Minibinder changes against Mycoplasmopsis felifaucium thioredoxin

Target, thioredoxin from Mycoplasmopsis felifaucium: MKLLPWKDVERFIKHSENNKDVFFVFFTVENNQICKIMKRIMYSVENKYKDRQDILFYEVNAIESGLYMQPGTEYQLLEVPTFCVIQNKKIKYLGHNFYPEEILVDWIDEVCE

Starting binder: SEEEEEEEILAKARRAVRRLEARVKFYIEMFKAGFIDKADIRKLKRSVEEDLEELEEVEKKMSPKYRKRVRRFKRDVEKLLEVIEKAIQ

A model of the two together, with the target as the first chain:
């Protein structure tokens, strides 16, 4: 999973030519145990979709994004890690802290159906 | 049609409850393994209580035909609250 600046990921989402492309954004901070645990699960999720060019996975440092601990933002990054599934420039699913692989996969499959 | 809308609402509720069951199980596993503490479990409990409140509102809006199905979902969530409480005793 590529770690990119939020500015680049946000640009990819806003300029996507295909409104059915799915962006899975994984917001993390460094040296956080929950983020380390969930990163292993996110590798497994990404691998399930490795043959899909319309499902894109990005890791973003939450602090560098400028969104961390900012009340009133749509990403609600008051906790990390944060899982965000975006399609057609809209957040379809948002979750914090711990999610099992089953749920994360289910989110992606539902958005793609 | 109103019936189609109610069936869609129930399908969404069923998925939400199944996802909640998976999430509760995962949190308890993480708690038992020492990766999270009781404060994290209490946050989960509050989230589950909020989901139960949403199901109560759904029940009030559903036609009598569907209310029994919503009550079953509510009982499933209530059982999850019991599991959470037992885990942090």
């Amino acid at each position: 999973m590529k770690l990119l600046p939020w500015k680049d990921v946000e640009r990819f989402i806003k300029h996507s030519e295909n409104n059915k492309d799915v962006f899975f954004v994984f917001f993390t901070v460094e040296n956080n145990q929950i983020c380390k645990i969930m990163k292993r699960i996110m590798y497994s999720v990404e691998n399930k979709y490795k043959d899909r060019q319309d499902i894109l996975f990005y890791e973003v440092n939450a602090i560098e994004s400028g969104l961390y601990m900012q009340p009133g933002t749509e990403y609600q990054l008051l906790e990390v890690p944060t899982f965000c599934v975006i399609q057609n420039k809209k957040i379809k699913y948002l979750g914090h802290n711990f999610y099992p692989e089953e749920i994360l996969v289910d989110w992606i499959d539902e958005v793609c159906e | 049609s109103e019936e189609e809308e109610e069936e869609e609402i129930l399908a969404k509720a069923r998925r939400a409850v199944r996802r909640l069951e998976a999430r509760v199980k995962f949190y308890i596993e993480m708690f038992k393994a020492g990766f999270i503490d009781k404060a994290d479990i209490r946050k989960l409990k509050r989230s589950v209580e909020e989901d139960l409140e949403e199901l109560e509102e759904v029940e009030k809006k559903m036609s009598p035909k569907y209310r029994k199905r919503v009550r079953r979902f509510k009982r499933d969530v209530e059982k999850l609250l019991e599991v959470i409480e037992k885990a942090i005793q």

Every structure and binding outcome described here is computed rather than measured.

Mutant 1. Q: Does R23Y, in the binder's first helix, compromise predicted recognition of the target? A: No, recognition is essentially unaffected. Arginine hydrogen-bonds to the target's Y99 and the backbone of H96 and F98. Tyrosine loses these bonds but still rests against Y99 and adds I103, so nonpolar contact may offset the loss. The starting design remains the reference.

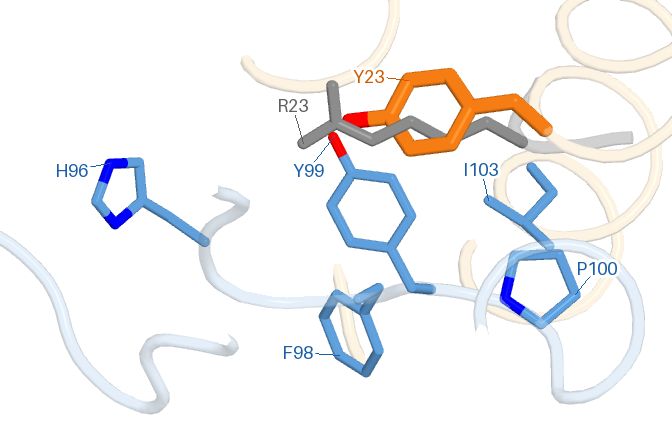
R23Y, with the old side chain in gray, the new in orange and target residues H96, F98, Y99, P100 and I103 in blue. In every panel, a dashed line is a polar contact in that particular model; the discussion ignores those that don't recur across predictions.

Mutant 2. Q: Would the A22L variant be a stronger or a weaker candidate for binding the target? A: Stronger, the prediction suggests. Both residues sit in the first helix against the target's I103, but the larger leucine probably covers that hydrophobic side chain more fully. This mutant becomes the reference.

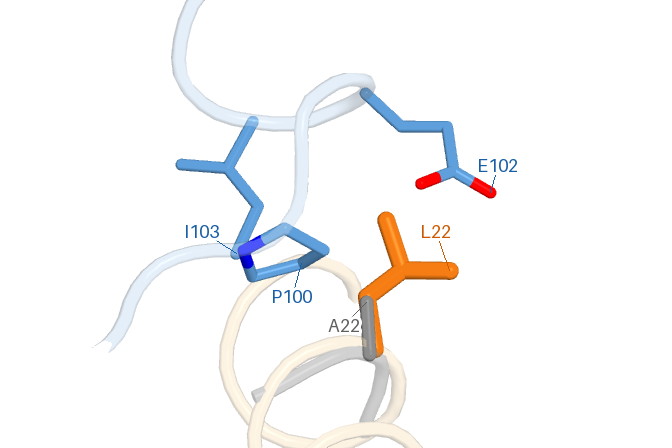
A22L beside target residues P100, E102 and I103.

Mutant 3. Q: Does R19N make the binder stick better to the target in the model? A: No, predicted binding is far worse. From the first helix, arginine forms salt bridges with the target's D106 and E110 and lies against Y93 and I103. With short, neutral asparagine, the binder cannot be placed reliably, suggesting that arginine's reach and charge anchor the complex. R19 stays.

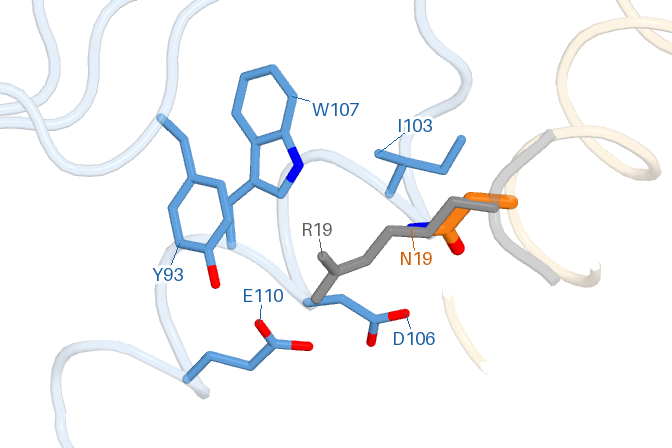
R19N with target residues Y93, I103, D106, W107 and E110.

Mutant 4. Q: What is the expected binding outcome of R23M? A: Likely comparable to the reference. Methionine gives up the backbone hydrogen bonds to the target's H96 and F98 but lies across Y99, P100 and I103. That broader hydrophobic contact may compensate, even though the binder's R19 also loses Y93 and its salt bridge to D106. The change is not kept.

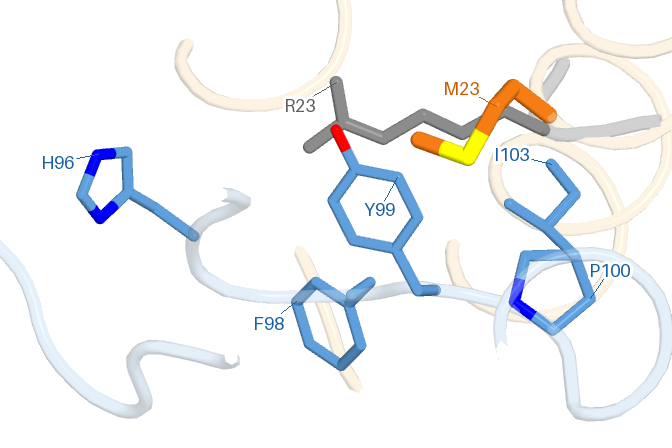
R23M with target residues H96, F98, Y99, P100 and I103.

Mutant 5. Q: Does F35I, in the loop after the first helix, compromise predicted recognition? A: No, recognition improves. Phenylalanine rests on the target's I37, whereas isoleucine only grazes Q33 and I37. Elsewhere, the binder's M30 leaves I37 and its R23 gains I103. A smaller loop residue may let the helix settle differently, though the contacts do not clearly explain the gain. This mutant is the new reference.

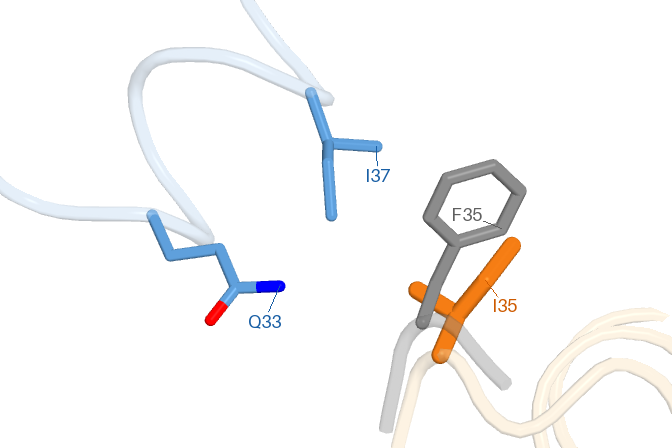
F35I near target residues Q33 and I37.

Mutant 6. Q: Would R19H make a stronger or a weaker binding candidate? A: Weaker, by prediction. Histidine keeps the target's I103 and hydrogen-bonds to D106, but loses both salt bridges, the hydrogen bond to Y93 and the packing against Y93 and W107. As with asparagine, a shorter, largely uncharged side chain seems unable to serve this acidic patch. R19 is retained.

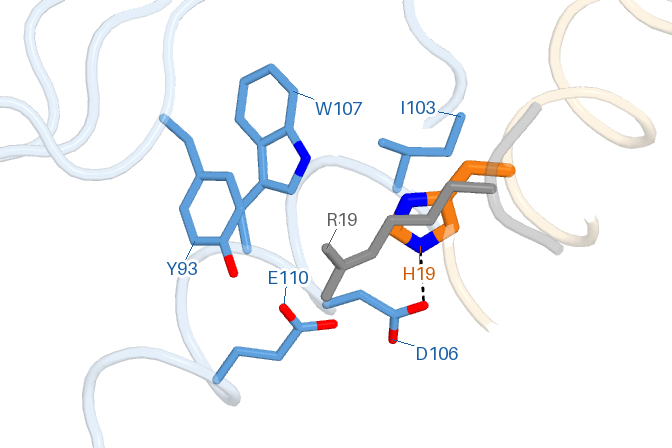
R19H with target residues Y93, I103, D106, W107 and E110.

Mutant 7. Q: Does E4A help the modelled binder stick to the target? A: No, predicted binding stays roughly where it was. Near the start of the first helix, neither glutamate nor alanine makes lasting contact with the target. The reference is unchanged.

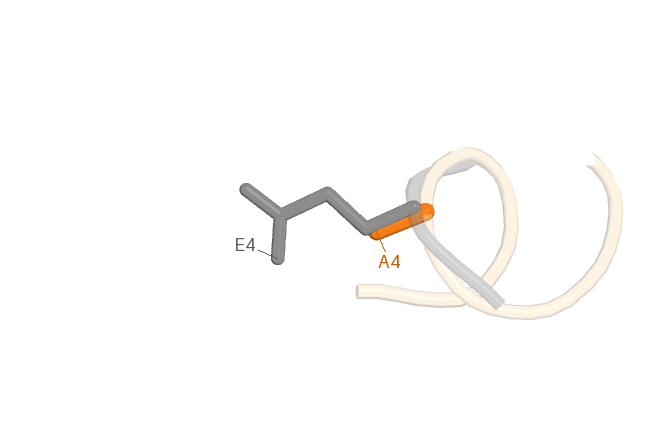
E4A, with no target residue close enough to draw.

Mutant 8. Q: What binding outcome is expected for K12H/R23L/M62L? A: Likely impaired relative to the reference. Binder positions 12, in the first helix, and 62, in a loop, have no stable target contact before or after. Leucine at 23 keeps the target's Y99 and I103 but cannot hydrogen-bond to the backbone of H96 and F98. That is the visible loss, but this mutant cannot single out a cause. None of the changes is kept.

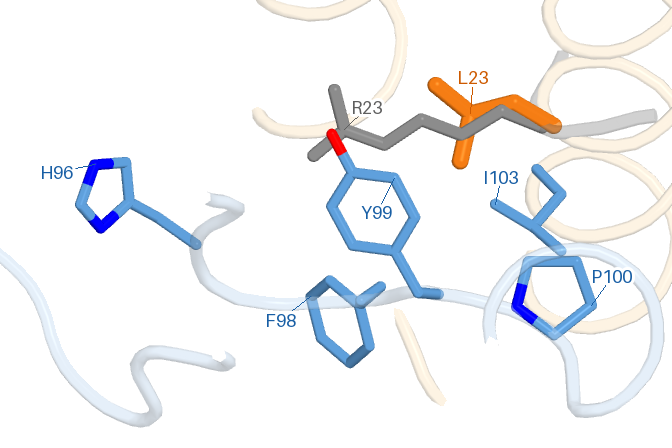
R23L with target residues H96, F98, Y99, P100 and I103.

Mutant 9. Q: Does R23V/Y27S/D40E compromise predicted recognition? A: Yes, severely. Valine loses the backbone hydrogen bonds and only brushes the target's P100 and I103. Serine, a helical turn along, scarcely reaches F98, against which tyrosine packs, and the second-helix change D40E removes a faint F98 contact. The binder's R15 also loses its salt bridge to E110, and R19 loses W107 and its hydrogen bond to Y93. Shrinking two interface residues plausibly loosens the helix, though blame cannot be apportioned. The reference stands.

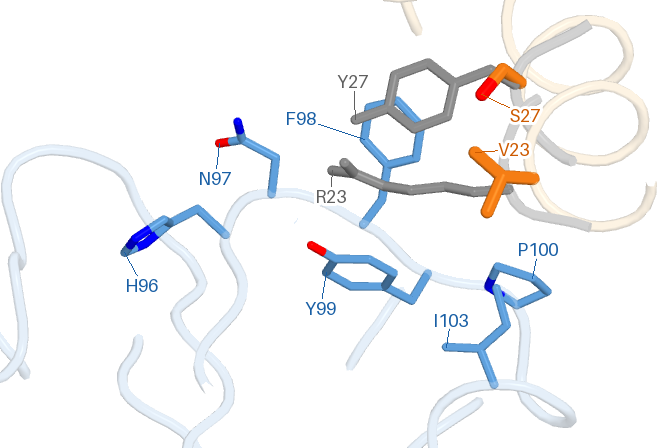
R23V/Y27S beside target residues H96 through P100 and I103.

Mutant 10. Q: Would the F26Y variant be a stronger or a weaker candidate? A: Weaker, the model suggests. This first-helix phenylalanine nestles among the target's I41, F98, Y99 and P100. Tyrosine keeps the last three but loses I41, while the binder's R23 loses I103 and L22 picks up E102. The added hydroxyl probably suits this hydrophobic site poorly. F26 stays.

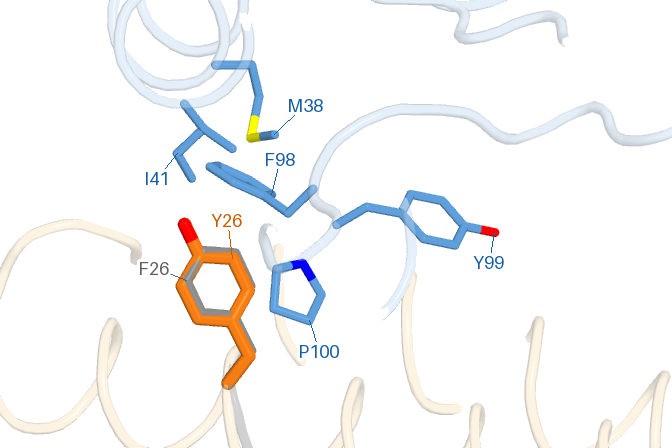
F26Y with target residues M38, I41, F98, Y99 and P100.

Mutant 11. Q: Does K12H alone make the binder stick better? A: No, predicted binding hardly moves. Neither residue holds a contact with the target, and a new contact between the binder's L22 and the target's E102 brings no evident benefit. The change is set aside.

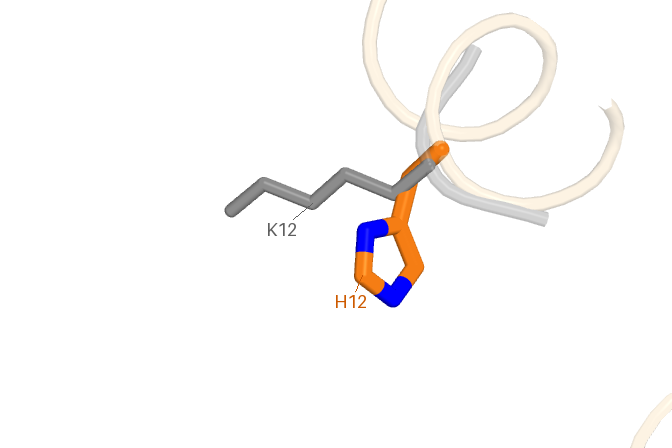
K12H, with no target residue near enough to show.

Mutant 12. Q: What is the expected outcome of M62L alone? A: Binding is likely comparable to the reference, which stays. This loop position does not engage the target with either side chain. Thus neither K12H nor M62L by itself reproduces the decline in mutant 8, leaving R23L or the combination as possible causes.

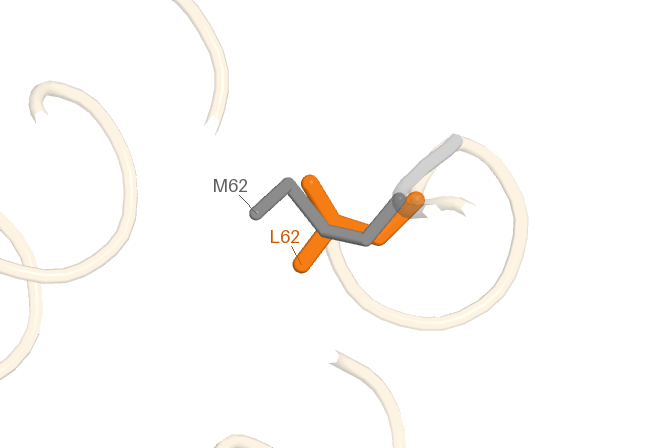
M62L, with no target residue within drawing range.

Mutant 13. Q: Does R23K compromise predicted recognition? A: Yes, recognition suffers. Lysine keeps the positive charge and both touches and hydrogen-bonds to the target's Y99, but loses I103 and the backbone bonds to H96 and F98. Charge alone appears insufficient: lysine offers neither arginine's branched hydrogen-bonding tip nor the wider packing of tyrosine or methionine. R23 stays.

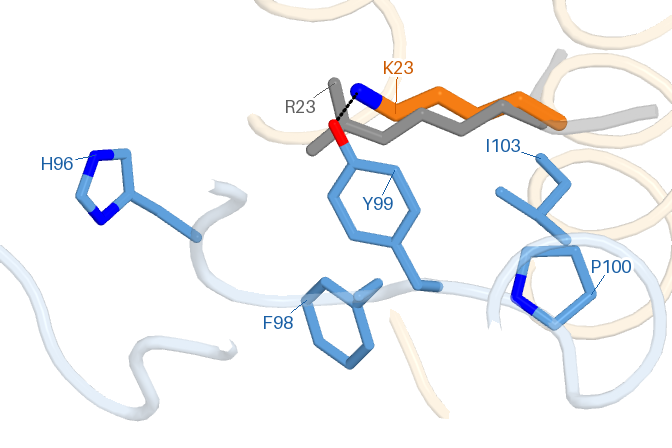
R23K with target residues H96, F98, Y99, P100 and I103.

Mutant 14. Q: Would R23E give a stronger or a weaker candidate? A: Much weaker, by prediction. Glutamate cannot donate hydrogen bonds to the target's backbone and only skims Y99 and I103, while the binder's R19 loses W107. A negative charge is probably unwelcome beside backbone carbonyls and an acidic helix. The reference is unchanged.

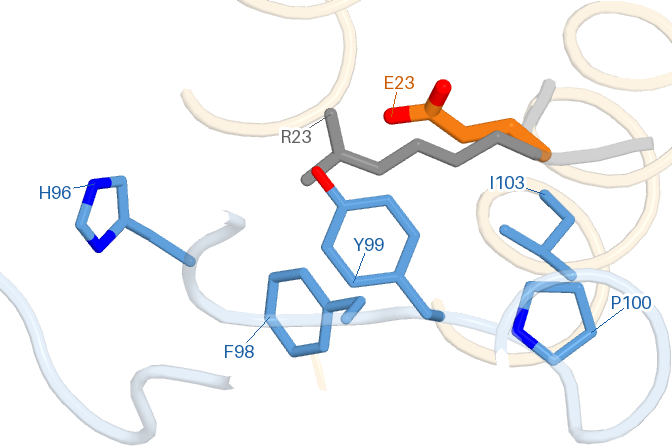
R23E with target residues H96, F98, Y99, P100 and I103.

Mutant 15. Q: Does L10A/M30L/L80V make the binder stick better? A: Yes, predicted binding improves. Only position 30, in the first helix, touches the target, and leucine rests on F98 as methionine does. Positions 10 and 80, in the first and third helices, make no persistent target contact. The contacts do not explain the gain, and no single change can be credited. All three enter the reference.

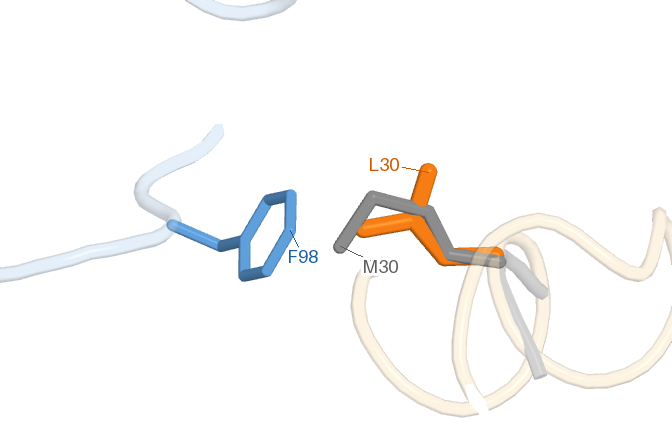
M30L beside target residue F98.

Mutant 16. Q: What binding outcome is expected for R23L alone? A: Likely comparable to the reference. Leucine loses the backbone hydrogen bonds but keeps the target's Y99 and I103, and the binder's I35 gains F98. Hydrophobic packing again seems to suffice. Because the reference has changed since mutant 8, that decline remains unexplained. R23 is retained.

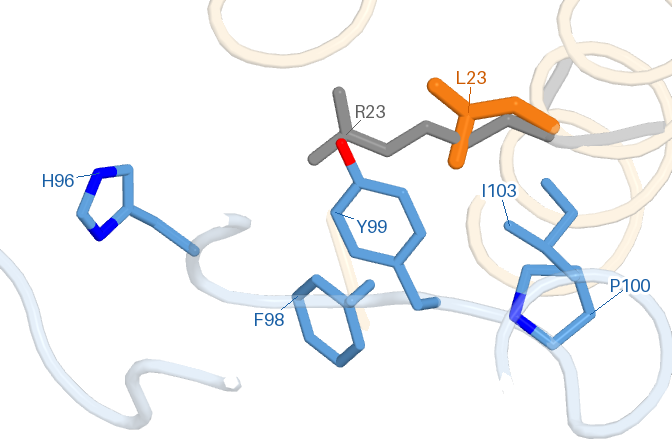
R23L with target residues H96, F98, Y99, P100 and I103.

The best design is mutant 15, which carries L10A/A22L/M30L/F35I/L80V. It has a confidently modelled interface and is predicted to bind far better than the starting design.

Final binder: SEEEEEEEIAAKARRAVRRLELRVKFYIELFKAGIIDKADIRKLKRSVEEDLEELEEVEKKMSPKYRKRVRRFKRDVEKVLEVIEKAIQ

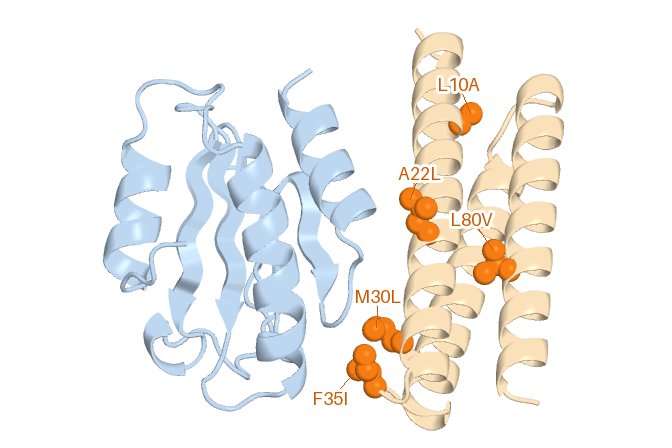
The final complex, with the target pale blue, the binder pale orange and side chains that differ from the start as orange spheres.

The predictions favor a binder that lays one helix across both an acidic patch and a hydrophobic surface of this target. At the acidic end, they favor arginine at binder position 19, bridging D106 and E110 while lying against Y93, I103 and W107, with R15 also pairing with E110. On the hydrophobic surface, they favor leucine over alanine at 22 against I103, and phenylalanine at 26 among I41, F98, Y99 and P100. The binder's Y27, L30 and I36 gather around the target's F98, and isoleucine does better than phenylalanine at loop position 35.

Position 23 suits either arginine, which bonds to the target's backbone, or a sizeable nonpolar or aromatic residue covering Y99 and I103. Tyrosine, methionine and leucine each match arginine as single changes without surpassing it. The predictions argue against asparagine or histidine at 19, lysine and especially glutamate at 23, tyrosine at 26, and the combinations K12H/R23L/M62L and R23V/Y27S/D40E.